A phenylalanine lay on a strand near the very end of the target chain, offering a binder an aromatic surface amid lysines and arginines. It belonged to an extensin-like C-terminal domain-containing protein from Rhizobiaceae, and our binder was a 74-residue miniprotein. Every structure and binding effect you will meet here was computed, and none was measured.

The target sequence was: MFETAAPIDDGEGCGMSNPVIVREILPGIKLSPEATFRCETALQLARMTRETIIPAARIALADKGELKAIQQASAYVCRNRNSAATGKISEHAHGNAIDIAALEFDKGTVPMVIAAQDDGTFPAAFQRSLNAAACLYFTTVLSPGSDEAHKDHLHLDVIERKSGYRFCR

The starting binder was: GNMPTYTVVDKEIKEDHVEADVIIEFKDNKGKTVLVEVDLTAKSDDEKDIYRAVIRKVKELLKEQNGKEIVSNI

Predicted starting complex, target first:
Amino acid sequence: MFETAAPIDDGEGCGMSNPVIVREILPGIKLSPEATFRCETALQLARMTRETIIPAARIALADKGELKAIQQASAYVCRNRNSAATGKISEHAHGNAIDIAALEFDKGTVPMVIAAQDDGTFPAAFQRSLNAAACLYFTTVLSPGSDEAHKDHLHLDVIERKSGYRFCR
Amino acid sequence: GNMPTYTVVDKEIKEDHVEADVIIEFKDNKGKTVLVEVDLTAKSDDEKDIYRAVIRKVKELLKEQNGKEIVSNI
Repeated sequence: MFETAAPIDDGEGCGMSNPVIVREILPGIKLSPEATFRCETALQLARMTRETIIPAARIALADKGELKAIQQASAYVCRNRNSAATGKISEHAHGNAIDIAALEFDKGTVPMVIAAQDDGTFPAAFQRSLNAAACLYFTTVLSPGSDEAHKDHLHLDVIERKSGYRFCR
Repeated sequence: GNMPTYTVVDKEIKEDHVEADVIIEFKDNKGKTVLVEVDLTAKSDDEKDIYRAVIRKVKELLKEQNGKEIVSNI
């Protein structure tokens, strides 16, 4: 259950009209730390968690037990990154984005990692599967290793593109 | 190469110009590969005009770097 919140307007183009506060993305599965973003972002994250993360982890990460939390590194953020040249305002500033750093299970935490194509282990297969499946739920997916800024997290956003283009690496 | 690559992820064709959202991959002044999403304006939808606008944006970003890291906005 997501808690609805009042619209946010933090100036400089930051904010969102229909925020929700997310403490649990699914019953019994926390978002750590809790985060605020648009309902659409929360919905897609919940769908991906139920339909992809949980079933894939039960196969590839069976020794870890059940999923207990998603560890996020960033959600709603109003400020441009420090020392950055100016570009388009981040989808994090619109509540449209979440960066996942790790998945917490009963018996351990599994970080987002660069999974080389020739890495034949189950954890690598899990990561590659998650990277690919995320594009079914989010219109931008930047997987670990897609560039130097995305080494240790999975960036996901629900930006609406008139073209319908989905940018997924 | 050192030439930037780019993907047009959205565009709107106007009467006398094109507004585009573009994801650009390029090397910064420290040789680090960076990825940014930007809005840009091109004279037309022709590939040459889009590329010129991309190059102009990359030059602006590199000029503003001035000893700092360019950080992804995506």

That phenylalanine was F167, and the binder's T7, V9 and I23 rested against it. Around them, the binder's E12, E25 and E37 formed salt bridges with the target's K162, R169 and R161, while its D21 and D39 paired with target K88. Each trial edited the best binder so far, which we will call the reference, and was compared with it.

We began with K32→H on the binder's third strand, where the lysine only grazed target E148. The edit was predicted to be beneficial and gave us a new reference. The histidine lay against E148, binder T33 made a backbone hydrogen bond to that same residue, and binder L35 engaged target S146 and D147. The compact ring probably helped the strand settle along this target loop.

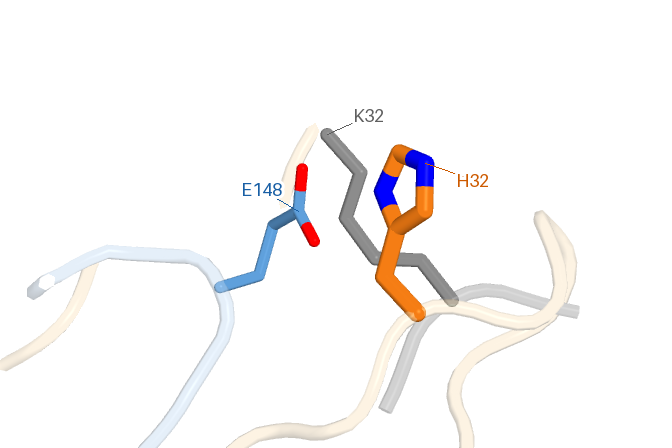
K32→H beside target E148, with the old side chain gray, the new one orange and the target blue, as in all the close-ups. Here and below, any dashes link polar atoms that lie close in one sampled model; the text follows the consensus of the predictions, so the two can differ.

Next came V71→Y in the binder's tail, where valine brushed target R81, N82 and S83. The prediction was neutral, so the reference stood. Tyrosine did lean on R81, but that contact apparently added little.

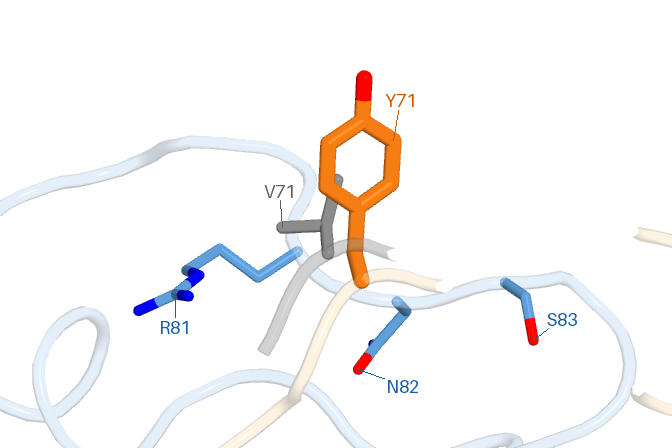
V71→Y with target R81, N82 and S83.

The third trial paired V8→Q with E12→F on the first strand. The valine had skimmed target Y165, and the glutamate by now touched target K162 only lightly. Together they were predicted to be strongly deleterious, and no reliable bound arrangement emerged. Removing an acid near a lysine may have hurt, as may disturbing the strand at position 8; we could not separate the two.

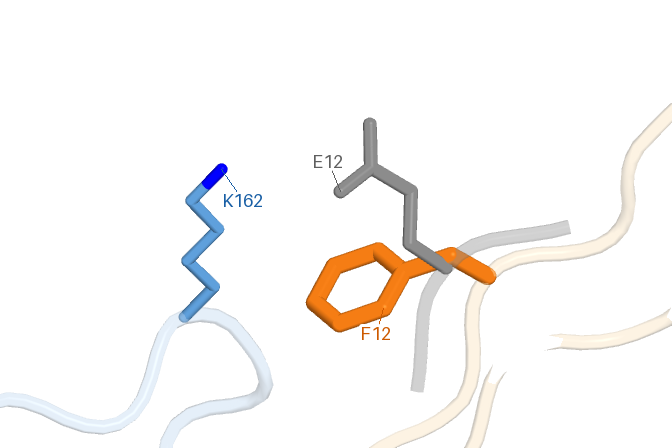
E12→F near target K162.

Back in the tail, N73→F replaced an asparagine that hydrogen-bonded to the backbone of target K88. This was predicted to be deleterious. The ring lay against target T86 and G87 but could not supply that bond, and neighbouring binder I74 lost its backbone bond to target H150. The bulk may have displaced the tail.

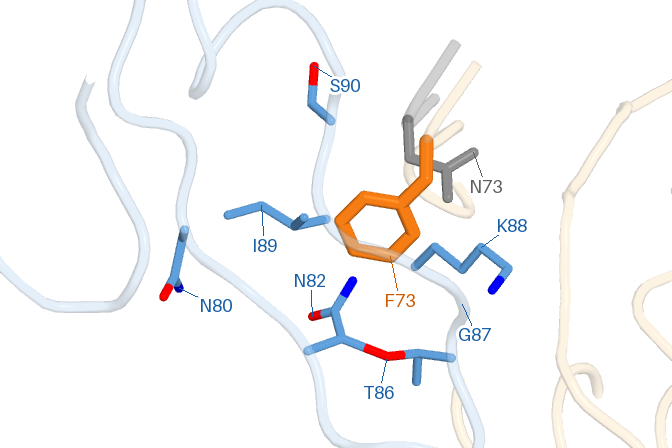
N73→F beside the target stretch from T86 to S90.

We then had I23→V with D39→E. The isoleucine touched target F167, and the aspartate formed a salt bridge with target K88. The pair came out neutral in the prediction and was not kept. Valine still reached F167. Glutamate gave up the bridge but made a backbone bond with target T86, while binder E37 picked up a bridge to K88, plausibly compensating.

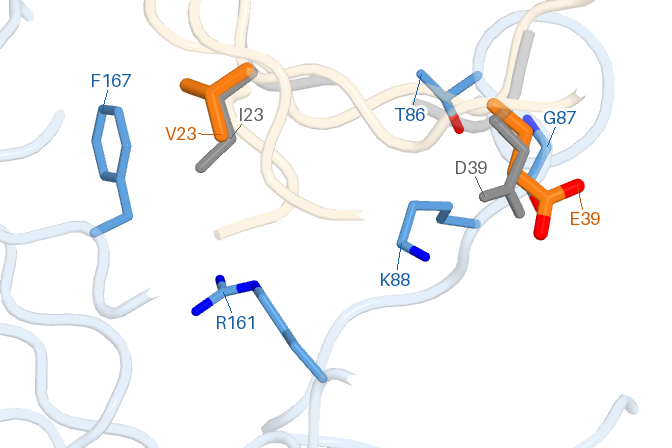
D39→E and I23→V with target T86, G87, K88, R161 and F167.

In the sixth trial, T33→Y came with E60→K. The threonine shared a backbone bond with target E148, and the glutamate, on the binder's helix, hardly reached target T86. The predicted effect was deleterious. The backbone bond survived and the lysine met T86, but binder L35 lost target S146, and binder E37 replaced D39 in bridging to target K88. Either edit could have been responsible.

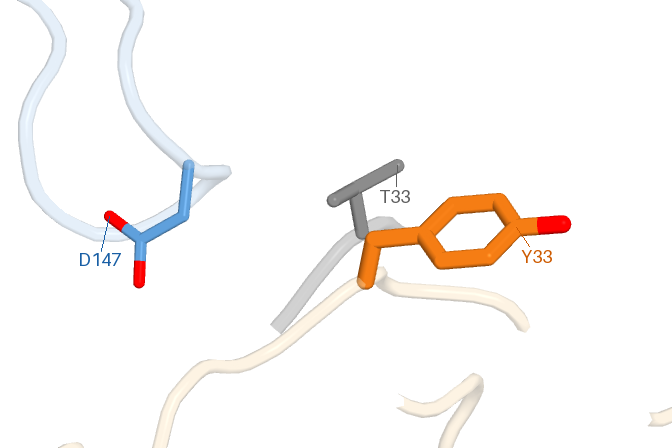
T33→Y near target D147.

What about I70→V, at a tail position with no lasting target contact? It was predicted to be beneficial, and became part of the reference. Valine made no lasting contact either, but binder V71 gained a backbone bond to target N82, and binder I74 reached target H155. The effect seemed indirect, with the smaller side chain perhaps letting the tail sit differently.

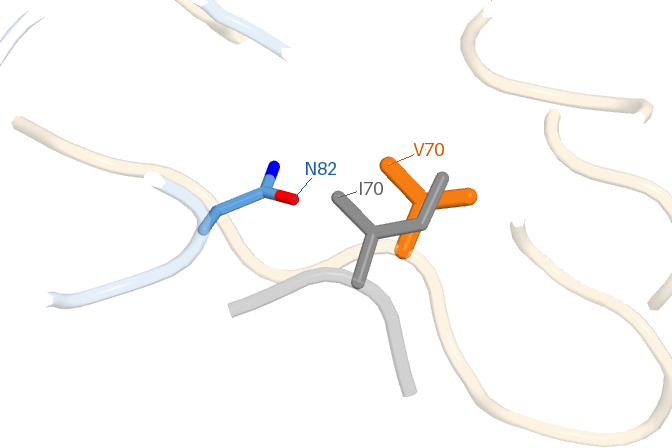
I70→V near target N82.

The eighth trial combined T41→E and I74→W. The threonine, on the third strand, had no consistent partner; the terminal isoleucine touched target L142 and H155 and bonded through its backbone to target H150. The computation called this pair beneficial, and both edits were carried forward. E41 stayed clear of the target, whereas W74 spread over target T140, L142 and H150 and made a backbone bond to S90. Binder L35 also shifted from target L142 to F167. A broad ring covering that partly nonpolar patch was an appealing explanation, though neither edit was tested alone.

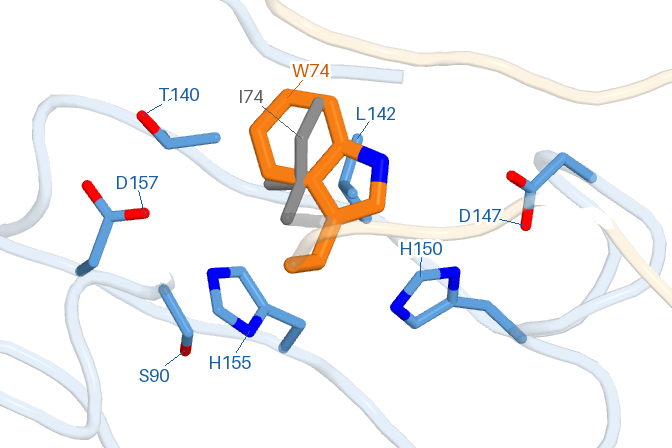
I74→W among target S90, T140, L142, H150 and H155.

Then came L35→H with E60→M. The leucine contacted target S146, D147 and F167, with a backbone bond to D147, while the glutamate just brushed target A85. A strongly deleterious effect was predicted. Histidine added a hydrogen bond to D147 and methionine touched target T86, but binder E25 lost its bridge to target R169, and binder K57 its bond to the A85 backbone. Those losses may have outweighed the gains, although we could not assign them to either edit.

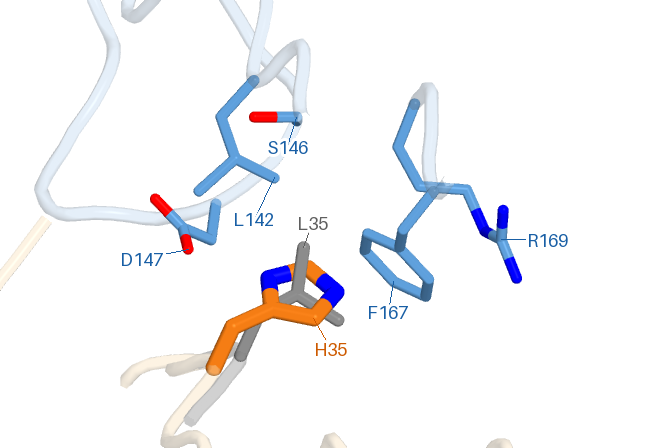
L35→H with target L142, S146, D147, F167 and R169.

K57→F changed that helix lysine directly, a residue that both touched target A85 and hydrogen-bonded to its backbone. This, too, was predicted to be strongly deleterious. Phenylalanine lay against target T86 instead, and binder D39 lost its close packing with target K88. An exposed backbone carbonyl welcomes a hydrogen-bond donor, and the ring's lack of one was the likely problem.

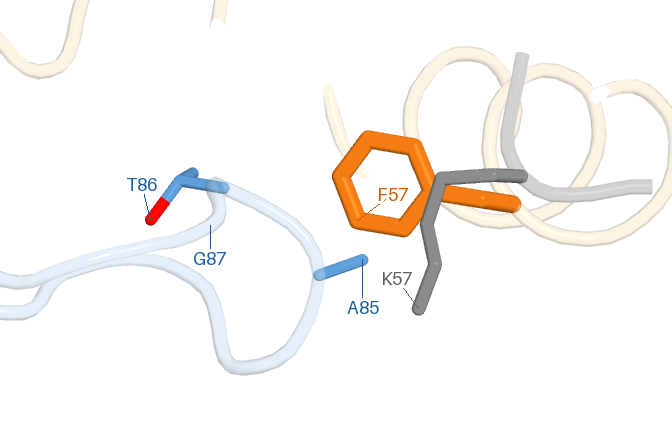
K57→F beside target A85, T86 and G87.

With Y6→F, we removed a hydroxyl from a first-strand residue that had no stable target contact. Neutral was the prediction, and the reference kept its tyrosine. The phenylalanine also stayed off the target, which probably explained the indifference, although binder V9 regained a contact with target F167.

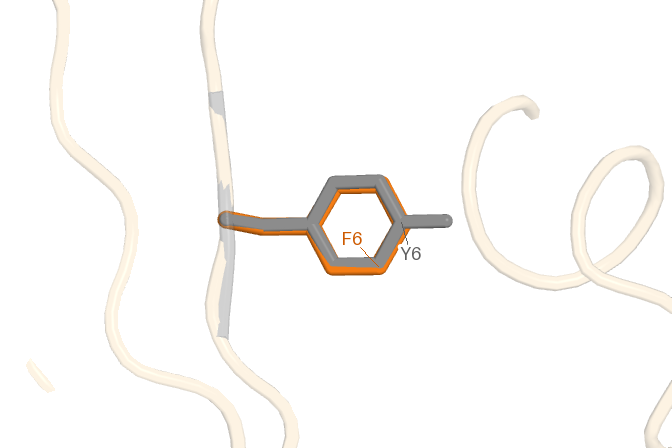
Y6→F, with no target residue close enough to be drawn.

The twelfth trial joined H32→K to E37→M. The histidine rested on target E148; the glutamate lay along target K88 and formed a salt bridge with target R161. The combination was predicted to be strongly deleterious, leaving no trustworthy model of the complex. Because the starting binder had docked with K32, suspicion fell more on losing the acid between two basic residues, but this trial did not isolate it.

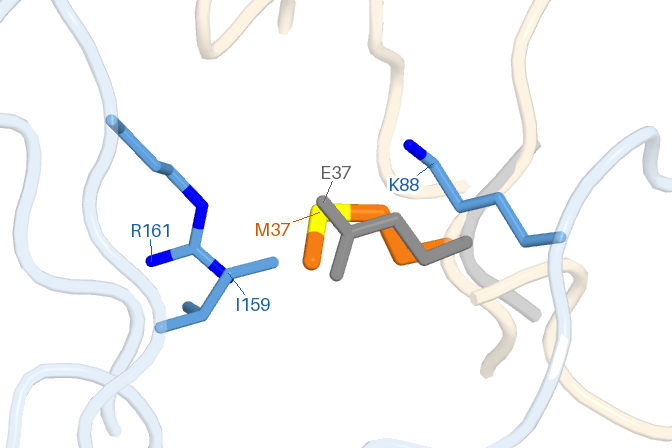
E37→M laid onto the earlier design's pose, with target K88, I159 and R161.

On the helix, E64→Q altered a glutamate that hydrogen-bonded to target S83 and to the backbone of A84 and A85. For all those bonds, the edit was predicted to be neutral, and the reference stayed. Glutamine kept only a faint touch on A85. The contacts did not explain why so little changed overall.

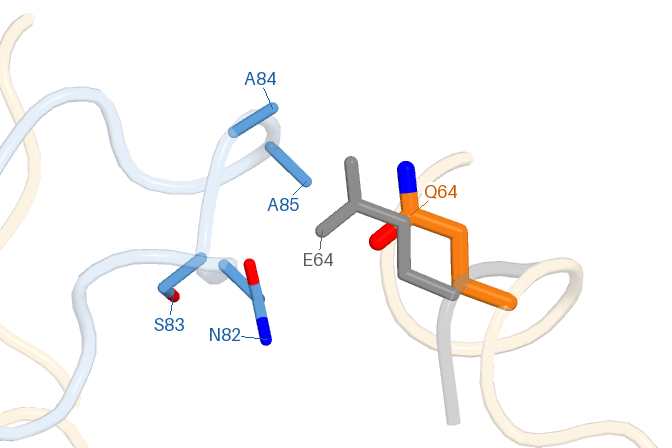
E64→Q beside target N82, S83, A84 and A85.

V9→I enlarged a first-strand valine that nestled against target R161 and Y165 and made a backbone bond to target S163. Here the prediction was deleterious. Isoleucine kept S163 and Y165 but lost R161, and binder D10 lost its contacts with target R161 and K162. One extra carbon apparently sufficed to nudge the strand away from that loop.

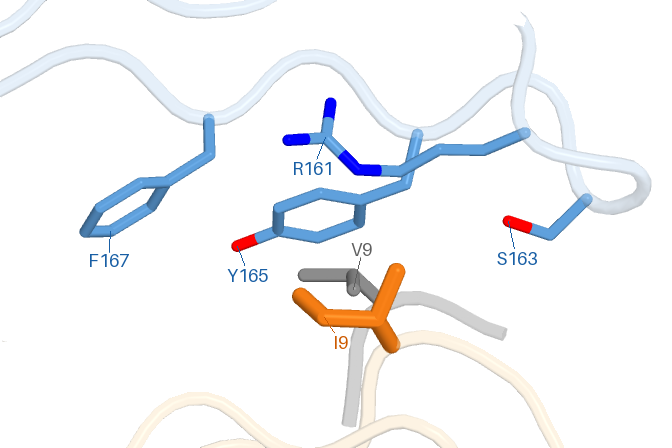
V9→I with target R161, S163, Y165 and F167.

E25→D shortened the second-strand acid that formed a salt bridge with target R169. Although the charge was preserved, the edit was predicted to be strongly deleterious, and the binder could no longer be placed with confidence. Aspartate was probably too short to reach the arginine.

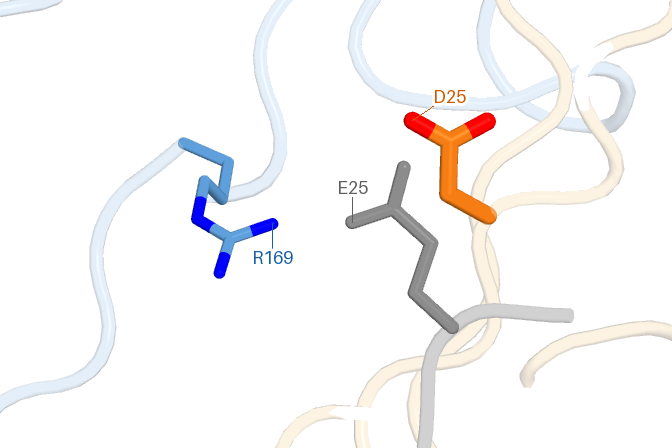
E25→D laid onto the earlier design's pose, with target R169.

The best design overall was therefore the one from the eighth trial, carrying K32→H, T41→E, I70→V and I74→W. It was predicted to be far better than the start, with a confidently modelled interface.

Its sequence was: GNMPTYTVVDKEIKEDHVEADVIIEFKDNKGHTVLVEVDLEAKSDDEKDIYRAVIRKVKELLKEQNGKEVVSNW

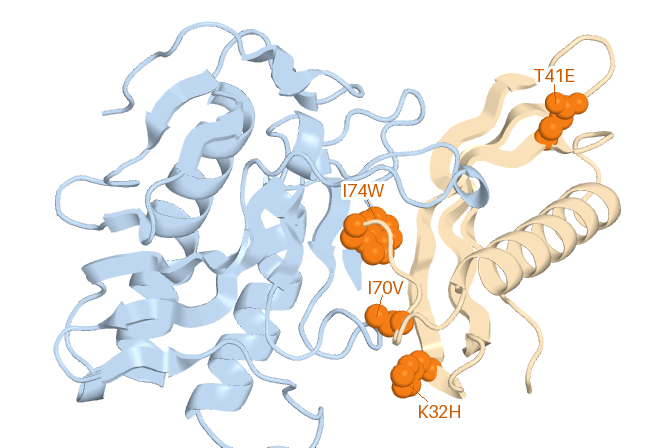
The whole final complex, with the target pale blue, the binder pale orange and the side chains that differ from the start as orange spheres.

So what did this target want? The predictions favored acids facing its basic residues: above all a full-length glutamate at binder position 25 for target R169 and, less certainly, E37 for R161 and E12 for K162, with D21 and D39 near K88. Around target Y165 and F167 they favored modest, largely nonpolar side chains, the binder's T7, V9, I23 and L35. Along the target's loops they favored histidine at binder position 32 against E148, backbone bonds from positions 33 and 35, and lysine at 57 for the backbone of A85. In the tail they favored valine at 70 and, tested only alongside E41, tryptophan at 74 over target T140, L142 and H150.

Binder positions 6, 64 and 71 tolerated the edits tried. What the predictions argued against was shortening the binder's E25, enlarging its V9, or trading the polar side chains of K57 and N73 for phenylalanine.